The target is a peptidyl-prolyl cis-trans isomerase from flowering plants (Mesangiospermae).

Target sequence: MPSSSSRSGAGGDKVKASHILIKHQESRRKFSWKDPEGRVISNTTKEAAVSQLKSIREDIVSGKAKFQDIAATHSHCSSAKRGGDLGSFGKGQMQKPFEEATFALKVGEISDIVETESGVHIILRTA

Starting nanobody (VHH), numbered sequentially along the chain: EVQLVESGGGVVQPGGSLRLSCAASGFTFSDYIMSWVRQAPGKGPEWVSSIINSGSSTLYADSVKGRFTISRDNSKNTLYLQMNSLRPEDTALYYCARDDDVRQPVRLDVSSQGTLVTVSS

A model of the two together, with the target as the first chain:
């Protein structure tokens, strides 16, 4: 018996998430609120950004640091001012690797390192 | 409620100038990097320019470098785009957006109408 698809992209599927973004020399826009001229970003390899973010992830998962506190001080995204909060979003709103990673998380779960054209991320799904 | 209201569009001849404004309300404007995005007829959205929270640093798409200047006045919660030496290929609906880097440059803010710029001889 054929089964019908139950997925719909229009208006039904939304998630809420926070993230920490570390930019590097391959990032599509090499400036941020904490590096307005992009001097540090332009001299940071992707490998170094990944290594930094892995260390941050370990501190958060082990309970040594809070996600929102680290986002406020280390994230290159302007959402740092809100502890990394991006609010709610549906499909089509974020870069595809970010979208796919977020929708695959359970509420409360923190992703592995996710690479996008913006840089490298860890994502906390909050709803 | 977050609101972004664009204005200043119109019909101009090639070589002309326009100044776009974006009035922001419902959020702390100075906490956000802001961007201009445009969508030409029959094309997808195209990032145009971004400006840091403080206004101290700017970025431009190659297609507009040297012709467009982004600016902001945080005391008036307003973002601007000065467009000089306009070309027919600049014809598009222009809108402003809060930039959190990970978002695609798509028209997903249903509360924003944009402002239409038409460059024709």

All structures and binding effects described here are computed, and only experiments could confirm them.

Step 1 combines S50Q and R103V. The binder's Ser50, at the edge of CDR2, rests against target Phe31, while Arg103 in CDR3 touches target Met94 and makes backbone-mediated hydrogen bonds with Arg28 and Leu86. The variant ranks far lower than the starting design, which remains the baseline. It has no reliable modelled pose, and the effects of the two replacements cannot be separated here.

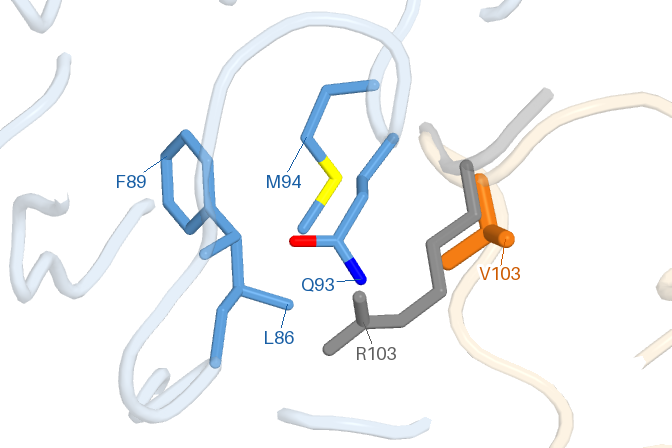
R103V, with the old side chain in gray, the new one in orange, and target Leu86, Phe89, Gln93 and Met94 in blue. Only one of the repeated predictions is pictured each time, with dashes for its possible hydrogen bonds; some don't hold up in repeat predictions, and the text doesn't count them.

Step 2 is T58F, at a binder position that only grazes target Phe31. The ranking is essentially unchanged, and the baseline stays. Phe58 makes no more of that contact than threonine does, and binder Ile52 loses touch with target Pro36. The added ring seems to find little to engage.

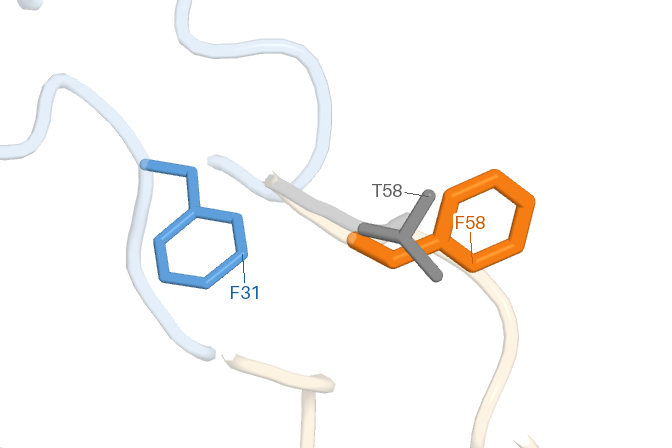
T58F beside target Phe31.

Step 3 tries S50H alone, replacing the serine that lies against target Phe31. This is a much poorer predicted binder, and it cannot be placed on the target with confidence. There may be too little room for a ring here.

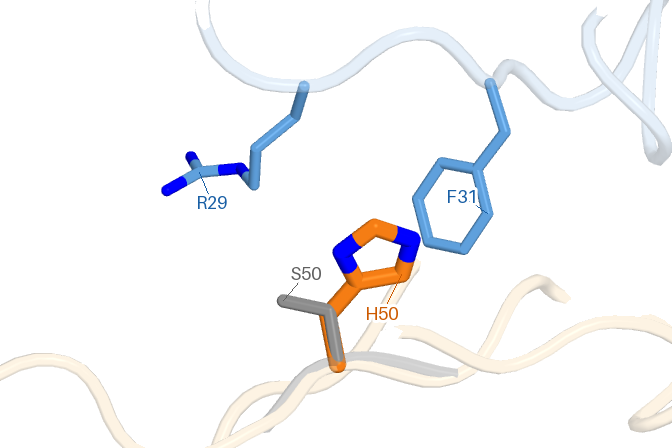
S50H laid onto the baseline's pose, with target Arg29 and Phe31.

Step 4 pairs D100T with D101P in CDR3. Binder Asp100 touches target Leu86, and Asp101 forms salt bridges with target Lys23 and Arg29, plus backbone-mediated hydrogen bonds with Arg28, Gln95 and Ser118. The pair ranks far below the baseline. No dependable pose emerges. Lost negative charge and proline's restricted backbone are both plausible causes, but neither replacement is isolated.

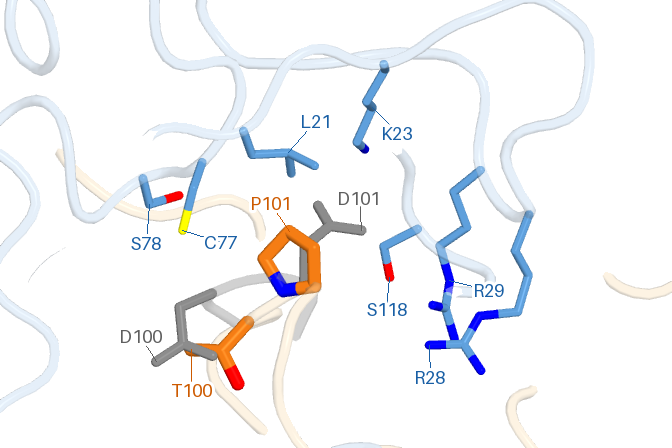
D100T and D101P among target Leu21, Lys23, Arg28, Arg29, Cys77, Ser78 and Ser118.

Step 5, S50K, puts a long, positive side chain in place of the serine next to target Phe31. The result is a far poorer predicted binder, with no trustworthy placement. Repulsion from target Arg29 could contribute, but glutamine, histidine and lysine are all larger than serine, so crowding is the simpler inference.

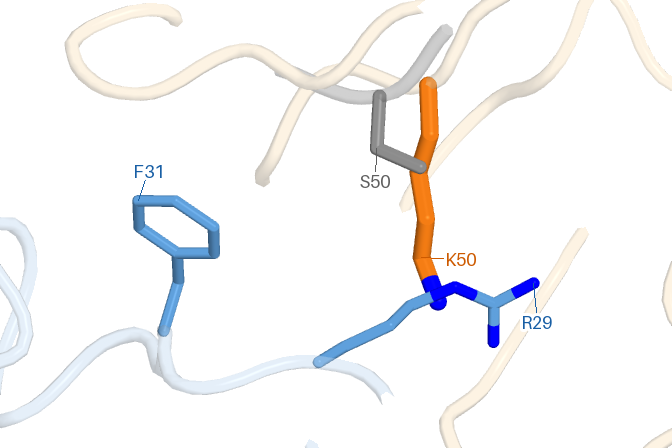
S50K near target Arg29 and Phe31.

In step 6, T58A shortens the binder threonine that brushes target Phe31. It ranks higher and becomes the baseline. Ala58 has the same marginal contact, so the contacts do not explain the gain.

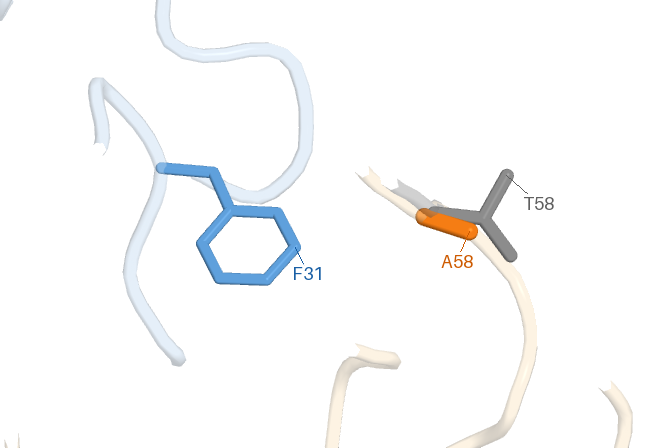
T58A beside target Phe31.

Step 7 is I52M in CDR2, where the isoleucine now sits against the target loop residues Phe31, Ser32, Trp33 and Pro36. The design ranks much lower. Of those partners Met52 keeps only Trp33, and binder Ile33 and Ser57 part from target Phe31 and Pro36 respectively, although CDR3 gains some contacts. A flexible methionine probably fits this loop less well than a compact, branched isoleucine.

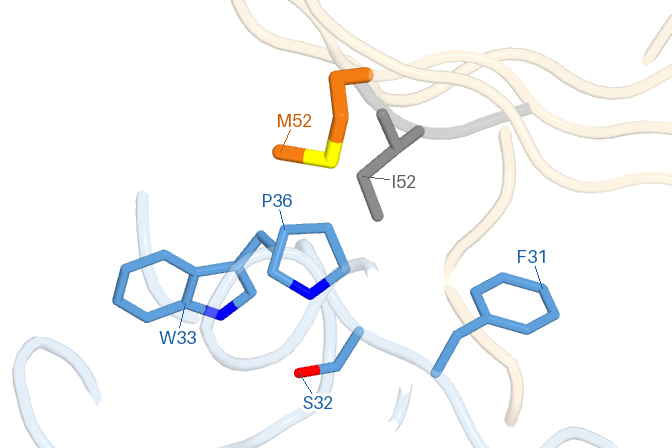
I52M with target Phe31, Ser32, Trp33 and Pro36.

Step 8 makes two replacements, I33Q in CDR1 and V102A in CDR3. Binder Ile33 touches target Phe31 and Ser78. Binder Val102 lies among target His19, Gln95, Phe98 and His121, its backbone hydrogen-bonded to that of Gln95. Together the replacements give a better predicted binder, and both enter the baseline.

Gln33 stays against target Phe31 and makes a backbone-mediated hydrogen bond with Ser78, while Ala102 keeps the Phe98 contact and the backbone pairing with Gln95. Next door, binder Asp101 settles against target Leu21 and Cys77 but gives up its bonds to Arg28 and a hydrogen bond to Ser118. A smaller residue at 102 may let CDR3 seat differently, though this step cannot assign credit to either replacement.

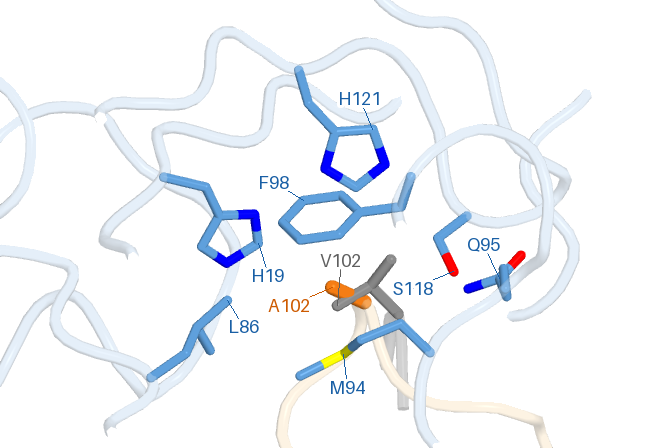
V102A among target His19, Leu86, Met94, Gln95, Phe98, Ser118 and His121.

Step 9 applies I52M to this baseline, in which binder Ile52 meets target Phe31, Ser32 and Pro36. It is again a much poorer predicted binder. This time Met52 keeps those partners and adds Trp33, yet binder Ser57 once more loses target Pro36, and Gln33 loses its bond to target Ser78. Other hydrogen bonds appear elsewhere, so the contacts give a mixed picture, but methionine may be displacing its neighbours.

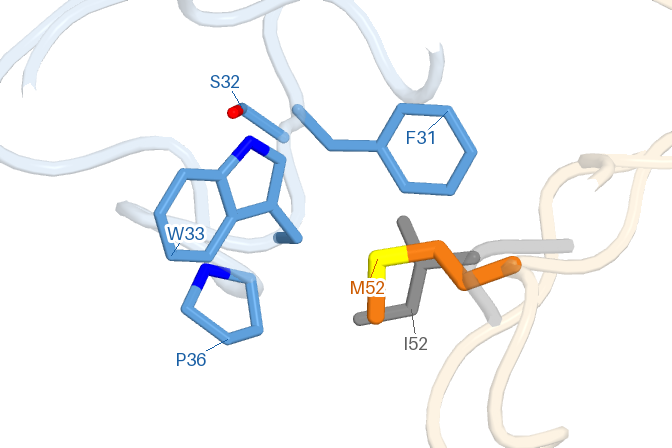
I52M beside target Phe31, Ser32, Trp33 and Pro36.

Step 10 is Q104P. This CDR3 glutamine hydrogen-bonds to the backbones of target Gln93 and Met94 and leans on Met94. The proline variant ranks higher and is carried forward. Pro104 gives up those bonds and lies against target Met94 and Gln95. Binder Asp31 and Asp100 gain backbone-mediated hydrogen bonds with target Arg82 and Arg29 respectively, and Ala102 reaches target Leu86, while some contacts with Ser78 and Arg29 disappear. Proline may stiffen the loop in a shape that suits the site.

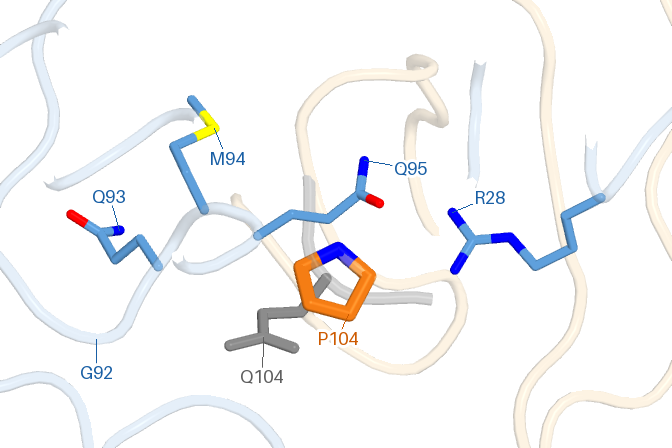
Q104P with target Arg28, Gly92, Gln93, Met94 and Gln95.

Step 11, D101G, removes a binder side chain that forms salt bridges with target Lys23 and Arg29 and touches Leu21 and Cys77. The variant falls far below the baseline in rank. Gly101 retains only the backbone-mediated bonds with target Gln95 and Ser118. The likely cost is the loss of a carboxylate between two positive groups, perhaps compounded by a looser loop.

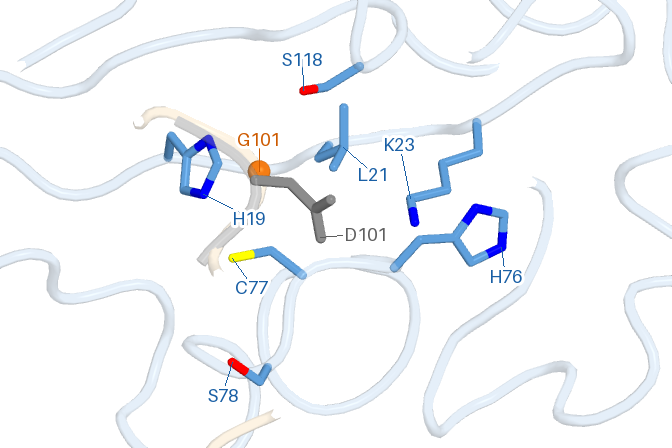
D101G among target His19, Leu21, Lys23, His76, Cys77, Ser78 and Ser118.

Step 12, Q33I, returns the starting residue to a binder position where glutamine touches target Phe31. This makes a far poorer predicted binder. Ile33 also touches Phe31, but binder Asp31 loses its bond with target Arg82, and Asp101 sits less closely against target Lys23. Glutamine therefore matters in its own right in this baseline, possibly through the way it positions the surrounding loops.

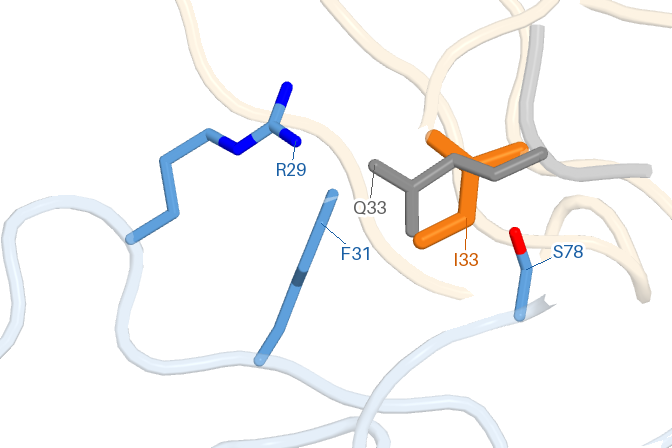
Q33I near target Arg29, Phe31 and Ser78.

Step 13 is I52S, replacing the binder isoleucine that spans target Phe31, Ser32 and Pro36. It ranks much lower. Ser52 reaches only Phe31, and the losses elsewhere include binder Ser57's contact with target Pro36. Since both a longer and a smaller residue fare badly, the loop appears to need isoleucine's shape as well as its hydrophobicity.

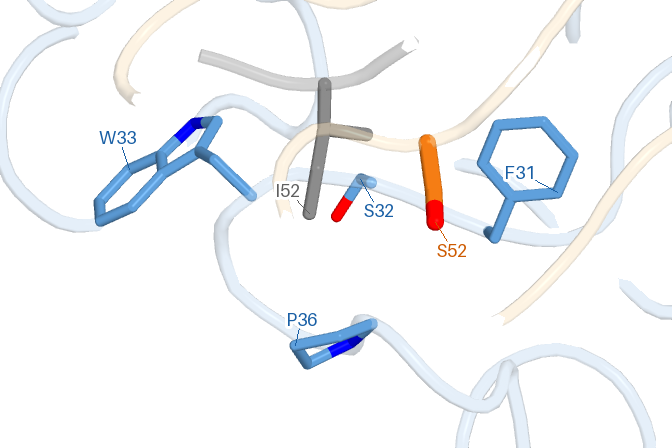
I52S with target Phe31, Ser32, Trp33 and Pro36.

In step 14, A102T enlarges the binder alanine that nestles against target Leu86, Met94 and Phe98 and pairs with the Gln95 backbone. A much poorer predicted binder results. Thr102 keeps Phe98 and the backbone pairing but trades Leu86 and Met94 for His19, and binder Asp100 loses its bond with target Arg29. Threonine branches like the original valine and adds a hydroxyl, and either feature may sit badly in this largely nonpolar pocket.

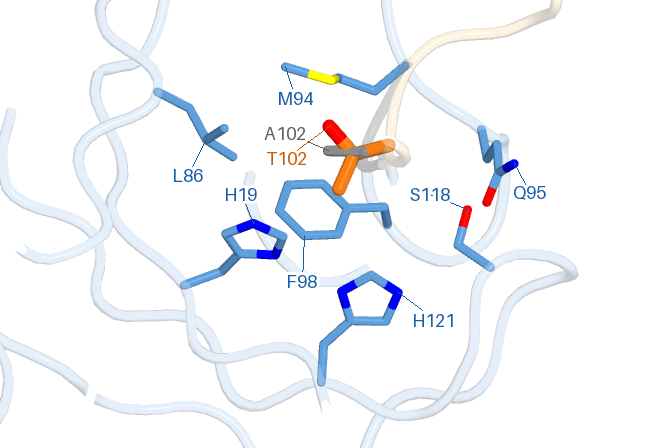
A102T among target His19, Leu86, Met94, Gln95, Phe98, Ser118 and His121.

Step 15 is Y32K in CDR1, where the tyrosine both lies against target Arg82 and hydrogen-bonds to it. The replacement ranks far lower than the baseline. Lys32 loses both interactions and brings a positive charge close to that arginine, so repulsion is a likely contributor. Backbone-mediated bonds from binder Asp31, Asp99 and Asp100 also vanish.

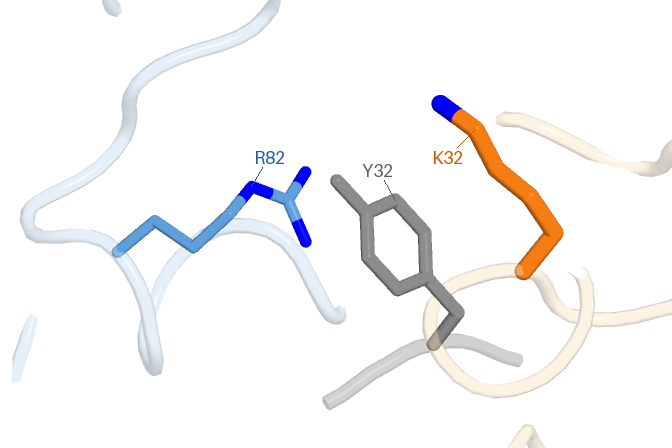
Y32K beside target Arg82.

The best design is the baseline from step 10, carrying I33Q, T58A, V102A and Q104P. It is a far better predicted binder than the starting nanobody, and its interface is modelled with confidence.

Final sequence: EVQLVESGGGVVQPGGSLRLSCAASGFTFSDYQMSWVRQAPGKGPEWVSSIINSGSSALYADSVKGRFTISRDNSKNTLYLQMNSLRPEDTALYYCARDDDARPPVRLDVSSQGTLVTVSS

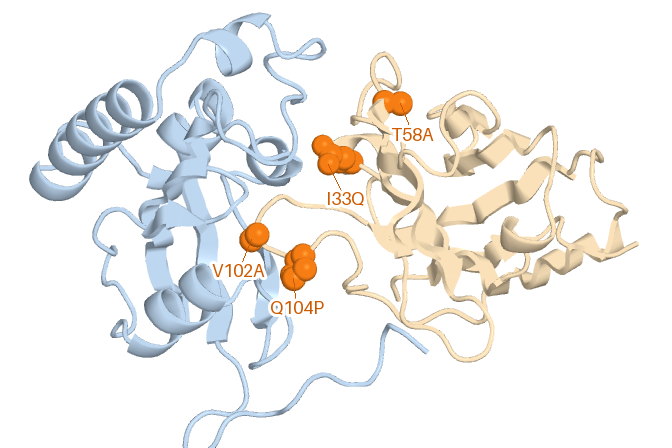
The whole final complex, with the target in pale blue, the binder in pale orange and the side chains that differ from the start as orange spheres.

Against this target, the predictions favor a CDR3 that combines negative charge with compact nonpolar residues. Binder Asp99 and Asp101 pair with target Arg29, and Asp101 also with Lys23. A small Ala102 fits against target Leu86, Met94 and Phe98 while its backbone bonds to Gln95, and Pro104 rests on Met94 and Gln95. In the rest of the binder, they favor an aromatic, hydrogen-bonding Tyr32 at target Arg82, a polar Gln33 at target Phe31, and a branched, hydrophobic Ile52 on the target loop from Phe31 to Pro36. Small residues are preferred at binder positions 50 and 58, although the benefit of Ala58 is unexplained.

The same predictions argue against enlarging binder Ser50, exchanging Ile52 for methionine or serine, removing the carboxylate at 101, putting threonine at 102, restoring isoleucine at 33, or placing a positive charge beside target Arg82.